# Nanobody replacements against a transposase IS200-like protein

The target is a transposase IS200-like domain-containing protein from Eubacteriales.

Target sequence: MPRKNRRESGTEVYHVIARGNNKEKIFEKNSDKIAFLNILKKRQADYLTEIYAYCVMSNHIHIMMKAKYDILPRFMQRINSTYAEYYNAKYDRTGHVFQGRYYSDCVESEEYYWCCLRYIHNNPVKINLAAHPFDYEFSSAAEYYAETAELIDEGSYNMLRTRFPNPEDFWGFHRLFEEKSFLDTVEDERLHNYERVRILVQKYMFEKQIEDIQIVLTVRKIRREFFVTCMQDTGLSERKIENILKTECKGVRPLHSIFVERT

Starting nanobody, numbered sequentially like the target: QVQLVESGGGLVQPGGSLRLSCAASGFTFRKAPFYWVRQAPGKGPEWLSHMLPGGGTTKYTDSVKGRFTISRDNAKNTLYLQMNSLKPDDTAVYYCVARETLYSLEYYWGQGTQVTVSS

A model of the two together, with the target as the first chain:
């Protein structure tokens, strides 16, 4: 990609995305997501940044944060490199974990701030990892709902109480249809599709006691059953699903439930 | 000192109901994610559901969806599992599991309570 200057936010607030290489899973276990959040918490203090929202998905992260323009690249470099060292050591790997440069966009109005927060929190819902954003363990939604400021900047709770005096309204706000376009929405949809297909096939393999994904791809009755269900659930074409299974789901194992990944 | 103490297990006929309780102490209950896990003889652990610090809607494993309901009472520092329409396949030791916070890596397990579904 050719270099381009990132725009400086007039509010110093940014929506930031970092992705794994080749759309690969960079958080293999729930403990890896927790490790990343602890790195984020430590580096927030070191760089005097303010975190307003976050979500850790298996192949990418979202952060909404305040930082000075010249600090943001240094902060992102530091958290990404610290996590890469952890990941490479744990899984006996070398090389880069994150795709090149992080992506950022400016958050320059209160309306956009709340819509961006909702968008970030709804990432797990889009791929059926949670029924409501408050049920996803690795996003700021759970922290806001618990009313404790650990990673989320304490001033954000004052903004919350002003904007949503009734907590049920904050819950309901997360159910509203999102009409705004956010940074890399097309790319996020692509990453969400990969994740959703992977979860569906792992769950299907568990339910049918299938250990080898090649059986889902090649055995006529099994393939037909899964692809019909997957197409109905995702809205993706058969060709797209097959491509995802062949490229992004190699060697995947049956998954009892989303809770089994953490062990 | 983290402590999780399950109760409410026992023998029940198919189609019956039980309510499991988990009394928690030694950490801030409101901040803790909780889980119900069961282990049947000769099988690996099955993580049934979670209850995150804020509460709200949850996802359940398909084997118990629609029959089991997880809930919490912050005033009593107690987690519950309401189990309805019990089947022989639900026979297992049921564990209350917690982490102290959303950032904690360590899982604490209760002693477990036996549930036996038999005619």
């Amino acid at each position: 990609m050719p270099r381009k200057n990132r725009r400086e936010s007039g509010t110093e607030v940014y929506h930031v995305i970092a992705r794994g290489n080749n759309k690969e899973k960079i958080f293999e276990k729930n403990s890896d997501k927790i490790a990343f959040l602890n790195i984020l918490k430590k580096r927030q203090a070191d760089y005097l940044t303010e975190i307003y929202a976050y979500c850790v998905m298996s192949n990418h992260i979202h952060i909404m944060m305040k930082a000075k323009y010249d600090i943001l690249p240094r902060f992102m470099q530091r958290i990404n490199s610290t996590y890469a060292e952890y990941y490479n050591a744990k899984y006996d790997r070398t090389g880069h974990v994150f795709q090149g440069r992080y992506y950022s966009d400016c958050v320059e109005s209160e309306e956009y701030y709340w819509c961006c927060l909702r968008y970030i929190h709804n990432n797990p819902v889009k791929i059926n990892l949670a029924a409501h954003p408050f049920d996803y363990e690795f996003s700021s939604a759970a922290e806001y709902y618990a009313e404790t400021a650990e990673l989320i900047d304490e001033g954000s709770y004052n903004m919350l109480r002003t904007r949503f005096p009734n907590p049920e309204d904050f819950w309901g706000f997360h159910r509203l249809f999102e009409e705004k376009s956010f940074l890399d929405t097309v790319e996020d949809e692509r990453l969400h599709n990969y994740e959703r297909v992977r979860i569906l096939v792992q769950k299907y393999m568990f339910e049918k006691q299938i250990e080898d994904i090649q059986i889902v791809l090649t055995v006529r009755k099994i393939r037909r059953e899964f692809f019909v269900t997957c197409m109905q659930d995702t809205g993706l074409s058969e060709r797209k699903i097959e491509n995802i299974l062949k490229t992004e789901c190699k060697g995947v194992r049956p998954l009892h439930s989303i809770f089994v990944e953490r062990t | 000192q983290v402590q999780l103490v399950e109760s409410g297990g026992g023998l029940v006929q198919p189609g019956g109901s039980l309510r499991l309780s988990c009394a928690a102490s030694g950490f801030t209950f409101r901040k803790a994610p909780f889980y119900w896990v069961r282990q049947a003889p000769g099988k690996g652990p099955e993580w049934l559901s979670h209850m995150l610090p804020g509460g709200g809607t949850t996802k359940y494993t398909d084997s118990v969806k629609g029959r089991f309901t997880i809930s919490r009472d912050n005033a009593k520092n107690t987690l519950y599992l309401q189990m309805n329409s019990l089947k022989p396949d639900d026979t297992a030791v049921y564990y209350c599991v917690a982490r102290e916070t959303l950032y904690s890596l360590e899982y604490y397990w209760g002693q477990g309570t036996q549930v036996t579904v038999s005619s």

All structures and binding effects described here are computed predictions, not measurements.

## Gly54 to Ile, Arg99 to Tyr

Q: In the starting template, CDR2 Gly54 grazes target Tyr145 and Ala146, while CDR3 Arg99 forms a salt bridge with target Glu137 near the like-charged target Arg262. What happens with Ile54 and Tyr99?

A: The pair is predicted to destabilize the complex greatly, leaving no reliable pose. Tyrosine cannot form the salt bridge, and isoleucine may crowd the loop.

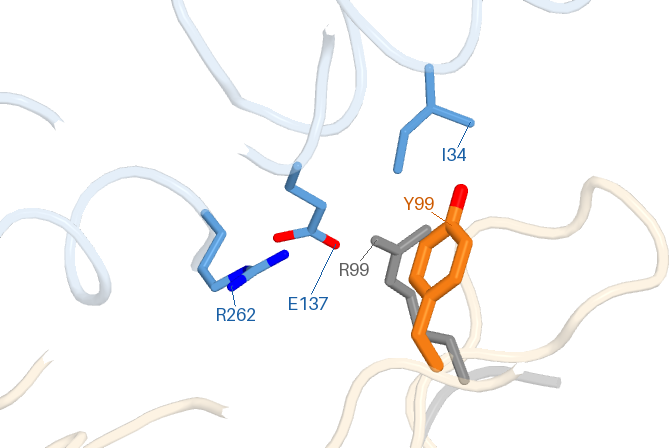
Arg99 to Tyr, overlaid on the template's pose near target Glu137 and Arg262, with the old side chain gray, the new one orange and target residues blue. The close-ups each come from a single predicted structure, whose polar contacts are dashed; only those that persist from model to model count as bonds in the text.

## Leu52 to Pro, Thr101 to Asp

Q: CDR2 Leu52 rests against target Asp135 and Glu137, and CDR3 Thr101 has no lasting target contact. How do proline and aspartate fare there?

A: Predicted binding is much weaker, with no dependable placement. Proline may distort CDR2, or aspartate may be repelled by this acidic surface.

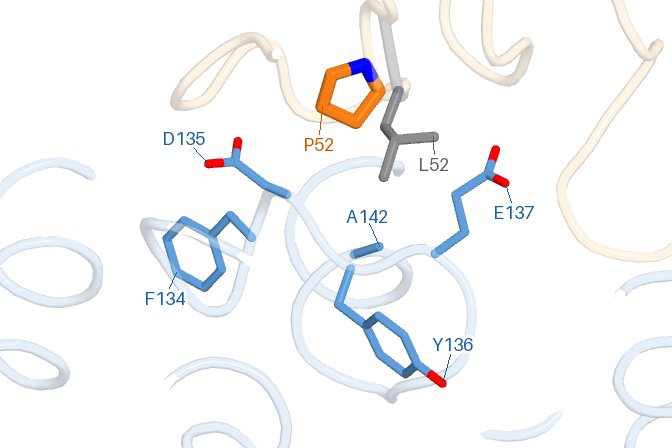
Leu52 to Pro, with target Asp135 and Glu137.

## Pro53 to Trp, Arg99 to Ser

Q: CDR2 Pro53 only brushes target Ala146. What if it becomes tryptophan while serine replaces Arg99, the partner of target Glu137?

A: The variant is predicted to be highly deleterious, and its pose is uncertain. Losing the salt bridge is again a plausible cause, though the bulky tryptophan could also be responsible.

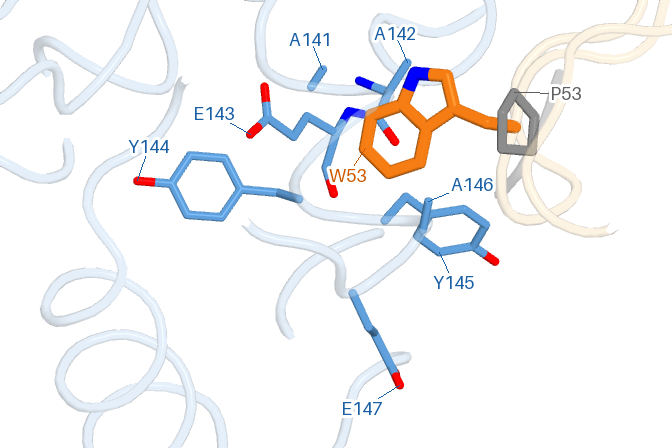
Pro53 to Trp, overlaid on the template's pose near target Tyr145 and Ala146.

## Gly56 to Ile, Thr58 to Val

Q: In CDR2, Gly56 and Thr58 both skim target Asp135, and Gly56 also skims target Tyr145. Do Ile56 and Val58 suit these edges?

A: Together they are predicted to be harmful, and no clear pose emerges. Valine is close to threonine in size, so the loss of glycine's flexibility seems the likelier cause.

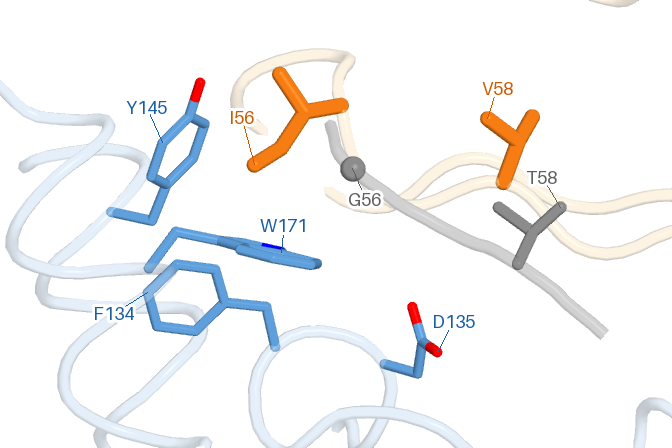
Gly56 to Ile and Thr58 to Val, with target Asp135 and Tyr145.

## Leu52 to Arg, Thr57 to Phe

Q: Leu52 lies against target Asp135 and Glu137, and the backbone of CDR2 Thr57 hydrogen-bonds to that aspartate. What do Arg52 and Phe57 do?

A: Predicted binding is far weaker, without a trustworthy pose. Arginine complements the nearby acids in charge, but either new side chain may be too large.

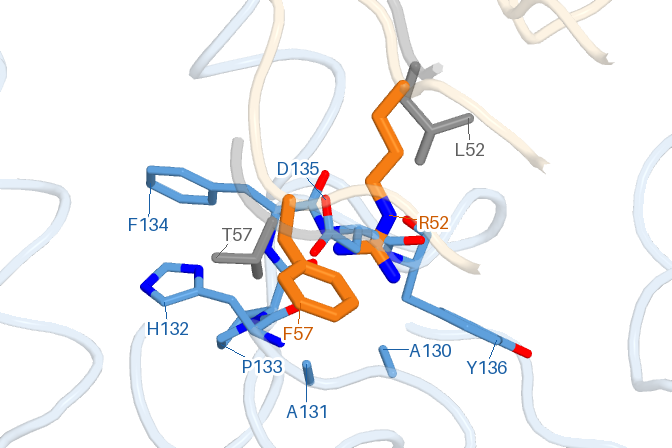
Leu52 to Arg and Thr57 to Phe, overlaid on the template's pose near target Phe134 and Asp135.

## Tyr103 to Leu, Leu105 to Val

Q: CDR3 Tyr103 contacts target Leu37, Glu150 and Leu151, hydrogen-bonds to target Tyr54 and Glu143, and reaches target Asn38 through its backbone. Nearby Leu105 touches target Ser31 and Ile34. What follows from shrinking them to Leu103 and Val105?

A: The pair is predicted to stabilize the complex, and this variant becomes the template. Leu103 keeps the backbone bond and lies against target Asn38, Lys41 and Glu150, while Val105 keeps its predecessor's partners.

The binder's Arg30 and Lys31 gain hydrogen bonds to the backbone of target Ala146 and Thr148, respectively, and its Thr101 meets target Glu150. Binder Asp62 loses a salt bridge with target Lys203. Smaller side chains may let the nanobody settle differently, offsetting the tyrosine's lost bonds.

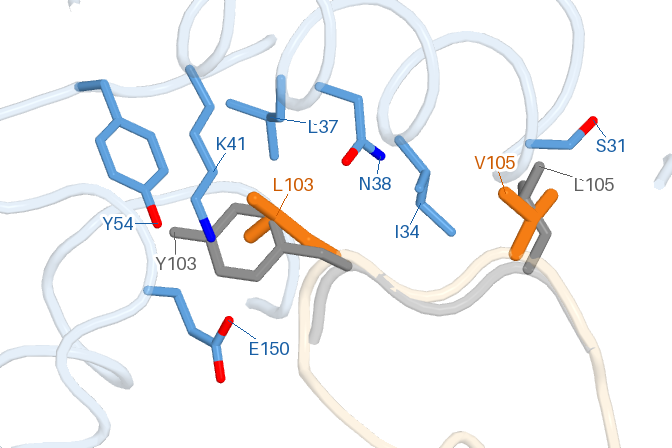
Tyr103 to Leu and Leu105 to Val, with target Ile34, Leu37, Asn38 and Glu150.

## Pro33 to Leu, Leu52 to His

Q: CDR1 Pro33 grazes target Glu137, and Leu52 now contacts target Asp135, Tyr136 and Glu137. What is the effect of Leu33 and His52?

A: The combination is predicted to be deleterious. Leu33 presses against target Glu137, His52 keeps both acids but loses target Tyr136, and binder Tyr35 loses its hydrogen bond to Glu137. Crowding around the glutamate is possible, but the contacts do not settle the cause.

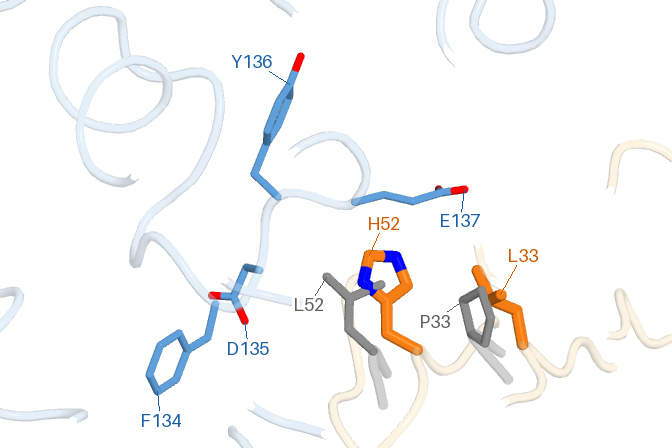
Pro33 to Leu and Leu52 to His, with target Asp135, Tyr136 and Glu137.

## Thr58 to Ile, Tyr107 to Glu

Q: Thr58 makes only glancing contact with target Asp135, as CDR3 Tyr107 does with target Asn30. How does the complex respond to Ile58 and Glu107?

A: Predicted binding is stronger, and both replacements enter the template. Ile58 has no persistent target contact, whereas Glu107 forms a salt bridge with target Arg262. That charge pair is the likely benefit, though it is not tested alone. The gain comes despite binder Tyr35 losing its bond to target Glu137 and Leu52 leaving target Tyr136.

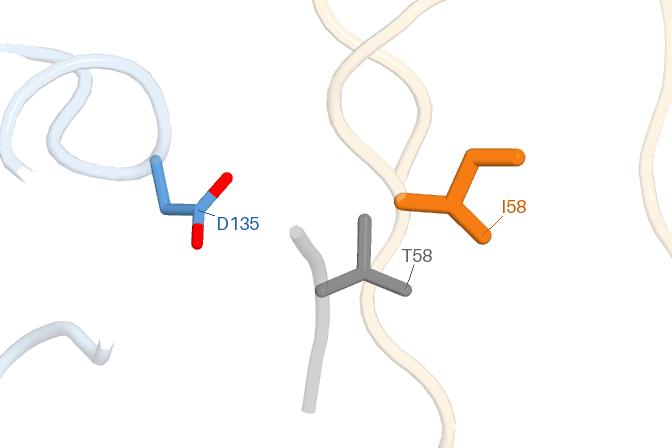
Thr58 to Ile, with target Asp135.

## Lys31 to Val, Lys59 to Asn

Q: CDR1 Lys31 and CDR2 Lys59 lie against target Thr148 and Asp135, respectively, each hydrogen-bonding to its partner's backbone. What changes with Val31 and Asn59?

A: The pair is predicted to be neutral, so the template stays. Val31 still touches target Thr148, and Asn59 meets target Ile258. Both hydrogen bonds disappear, suggesting that they add little or that the new packing compensates.

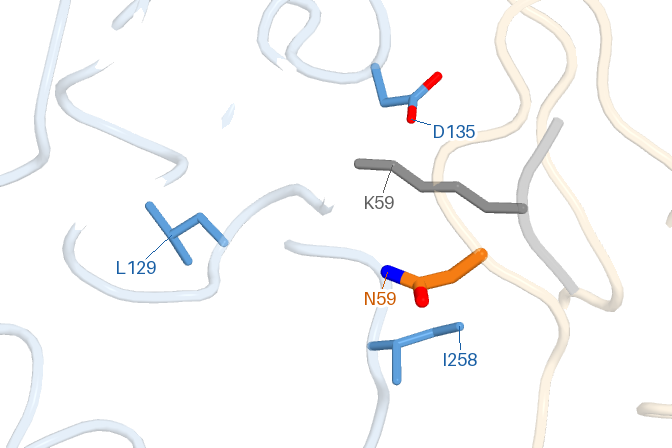
Lys59 to Asn, with target Asp135 and Ile258.

## Arg30 to Phe, Pro53 to Leu

Q: CDR1 Arg30 brushes target Ala146, Glu147 and Thr148, and Pro53 now sits against that threonine. How are Phe30 and Leu53 received?

A: They are predicted to be very harmful, and the binder finds no convincing position. Phenylalanine removes a positive charge near an acidic loop, while leucine, like tryptophan earlier, may disturb a turn shaped by proline.

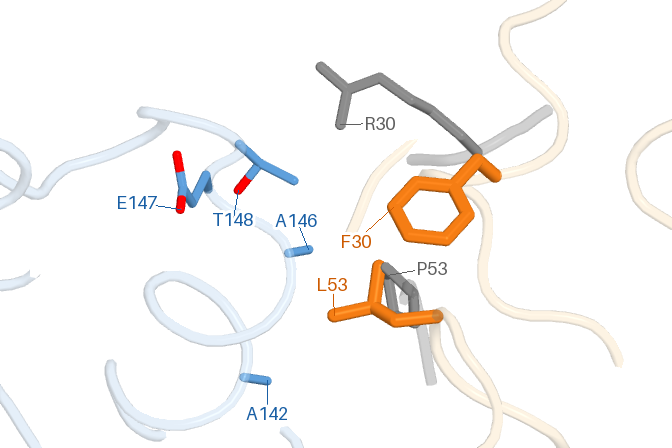
Arg30 to Phe and Pro53 to Leu, with target Ala146, Glu147 and Thr148.

## Leu52 to Asp, Thr57 to Val

Q: Leu52 touches target Asp135 and Glu137. Thr57 contacts target Phe134 and Asp135 and hydrogen-bonds to the phenylalanine's backbone. What comes of Asp52 and Val57?

A: Predicted binding is much weaker, with the pose unresolved. Placing aspartate beside two acids probably causes repulsion. Valine also removes a hydroxyl, but its share is unknown.

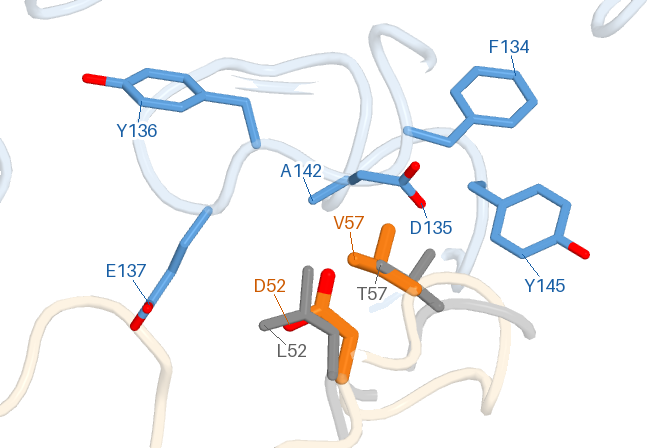
Leu52 to Asp and Thr57 to Val, overlaid on the template's pose near target Phe134, Asp135 and Glu137.

## Thr57 to Ser, Leu103 to Arg, Val105 to Glu

Q: Thr57 lies on target Phe134 and Asp135. Leu103 contacts target Leu37, Lys41 and Glu150 and bonds to target Asn38, while Val105 touches target Ile34. What happens with Ser57, Arg103 and Glu105?

A: The trio is predicted to destabilize the complex severely, and no credible pose remains. Charges probably suit the nonpolar target Leu37 and Ile34 poorly, and serine offers less packing surface than threonine.

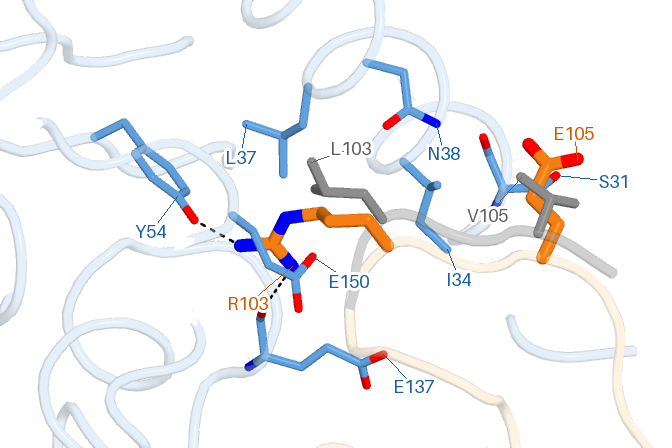
Leu103 to Arg and Val105 to Glu, with target Ile34, Leu37 and Glu150.

## Pro33 to Val, His50 to Arg, Thr57 to Ile

Q: Pro33 now lacks a stable target contact, CDR2 His50 rests on target Phe259, and Thr57 still bonds to the backbone of target Phe134. What do Val33, Arg50 and Ile57 bring?

A: They are predicted to be beneficial, and all join the template. Arg50 forms a salt bridge with target Glu137 and a hydrogen bond to the backbone of target Asp135. Ile57 gives up threonine's bond but contacts target Phe134, Asp135 and Tyr145. Val33 makes no lasting contact.

Binder Lys59 also reaches target Ile258 and Val105 regains target Ser31, while Leu52 leaves target Asp135. Charge pairing and broader aromatic contact may both contribute.

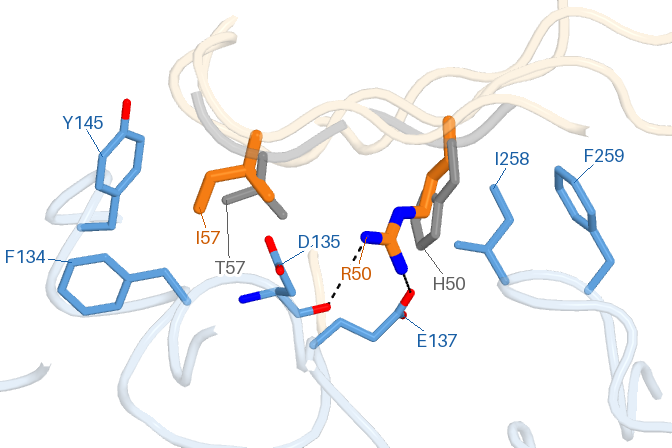
His50 to Arg and Thr57 to Ile, with target Phe134, Asp135, Glu137 and Tyr145.

## Ile57 to Thr, Leu103 to Tyr

Q: Ile57 spans target Phe134, Asp135 and Tyr145, while Leu103 touches target Leu37 and Glu150 and bonds to target Asn38. What if the original Thr57 and Tyr103 return?

A: Predicted binding is far weaker. Tyr103 recovers target Leu151 and its hydrogen bonds to target Tyr54 and Glu143, but Thr57 misses target Tyr145. Binder Pro53 leaves target Thr148, and Glu107 loses its salt bridge with target Arg262. Tyrosine may gain local bonds at the expense of the wider fit, though the two reversions cannot be separated.

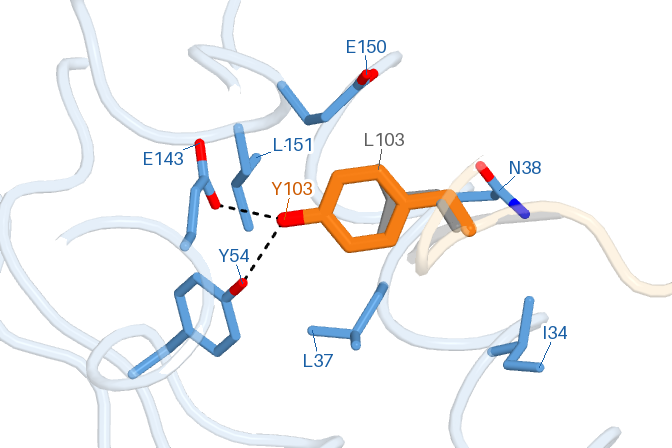
Leu103 to Tyr, with target Tyr54, Glu143 and Leu151.

## The resulting design

The best design carries Val33, Arg50, Ile57, Ile58, Leu103, Val105 and Glu107. Its modelled interface is confident, and its predicted binding is far stronger than at the start.

Final sequence: QVQLVESGGGLVQPGGSLRLSCAASGFTFRKAVFYWVRQAPGKGPEWLSRMLPGGGIIKYTDSVKGRFTISRDNAKNTLYLQMNSLKPDDTAVYYCVARETLLSVEEYWGQGTQVTVSS

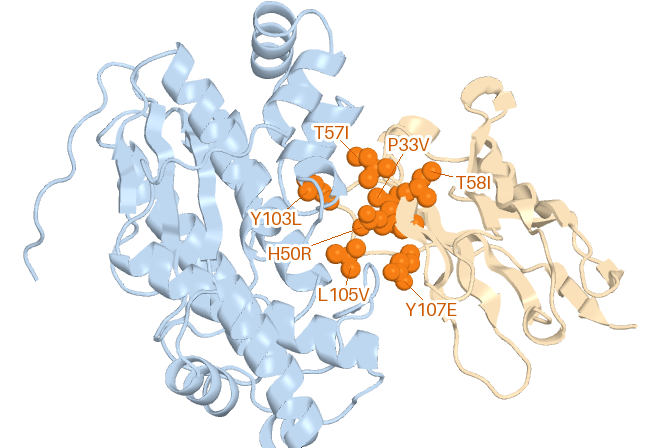
The final complex, with the target pale blue, the binder pale orange and side chains that differ from the start as orange spheres.

## What this target wants

The predictions favor matched charges: binder Arg50 and Arg99 at target Glu137, and binder Glu107 at target Arg262. They also favor medium-sized nonpolar side chains, with binder Ile57 against target Phe134 and Tyr145, Leu103 against target Leu37, and Val105 against target Ile34.

Supporting contacts come from binder Tyr35 and Trp47 at target Phe259, Leu102 at target Ala142 and Glu143, and Arg30 and Lys31 along the target's Ala146 to Glu150 stretch.

The predictions argue against replacing binder Leu52, Pro53 or Arg99, adding bulk at Gly54 or Gly56, and placing charges at 103 and 105. Because every variant combines replacements, each single-position preference remains an inference.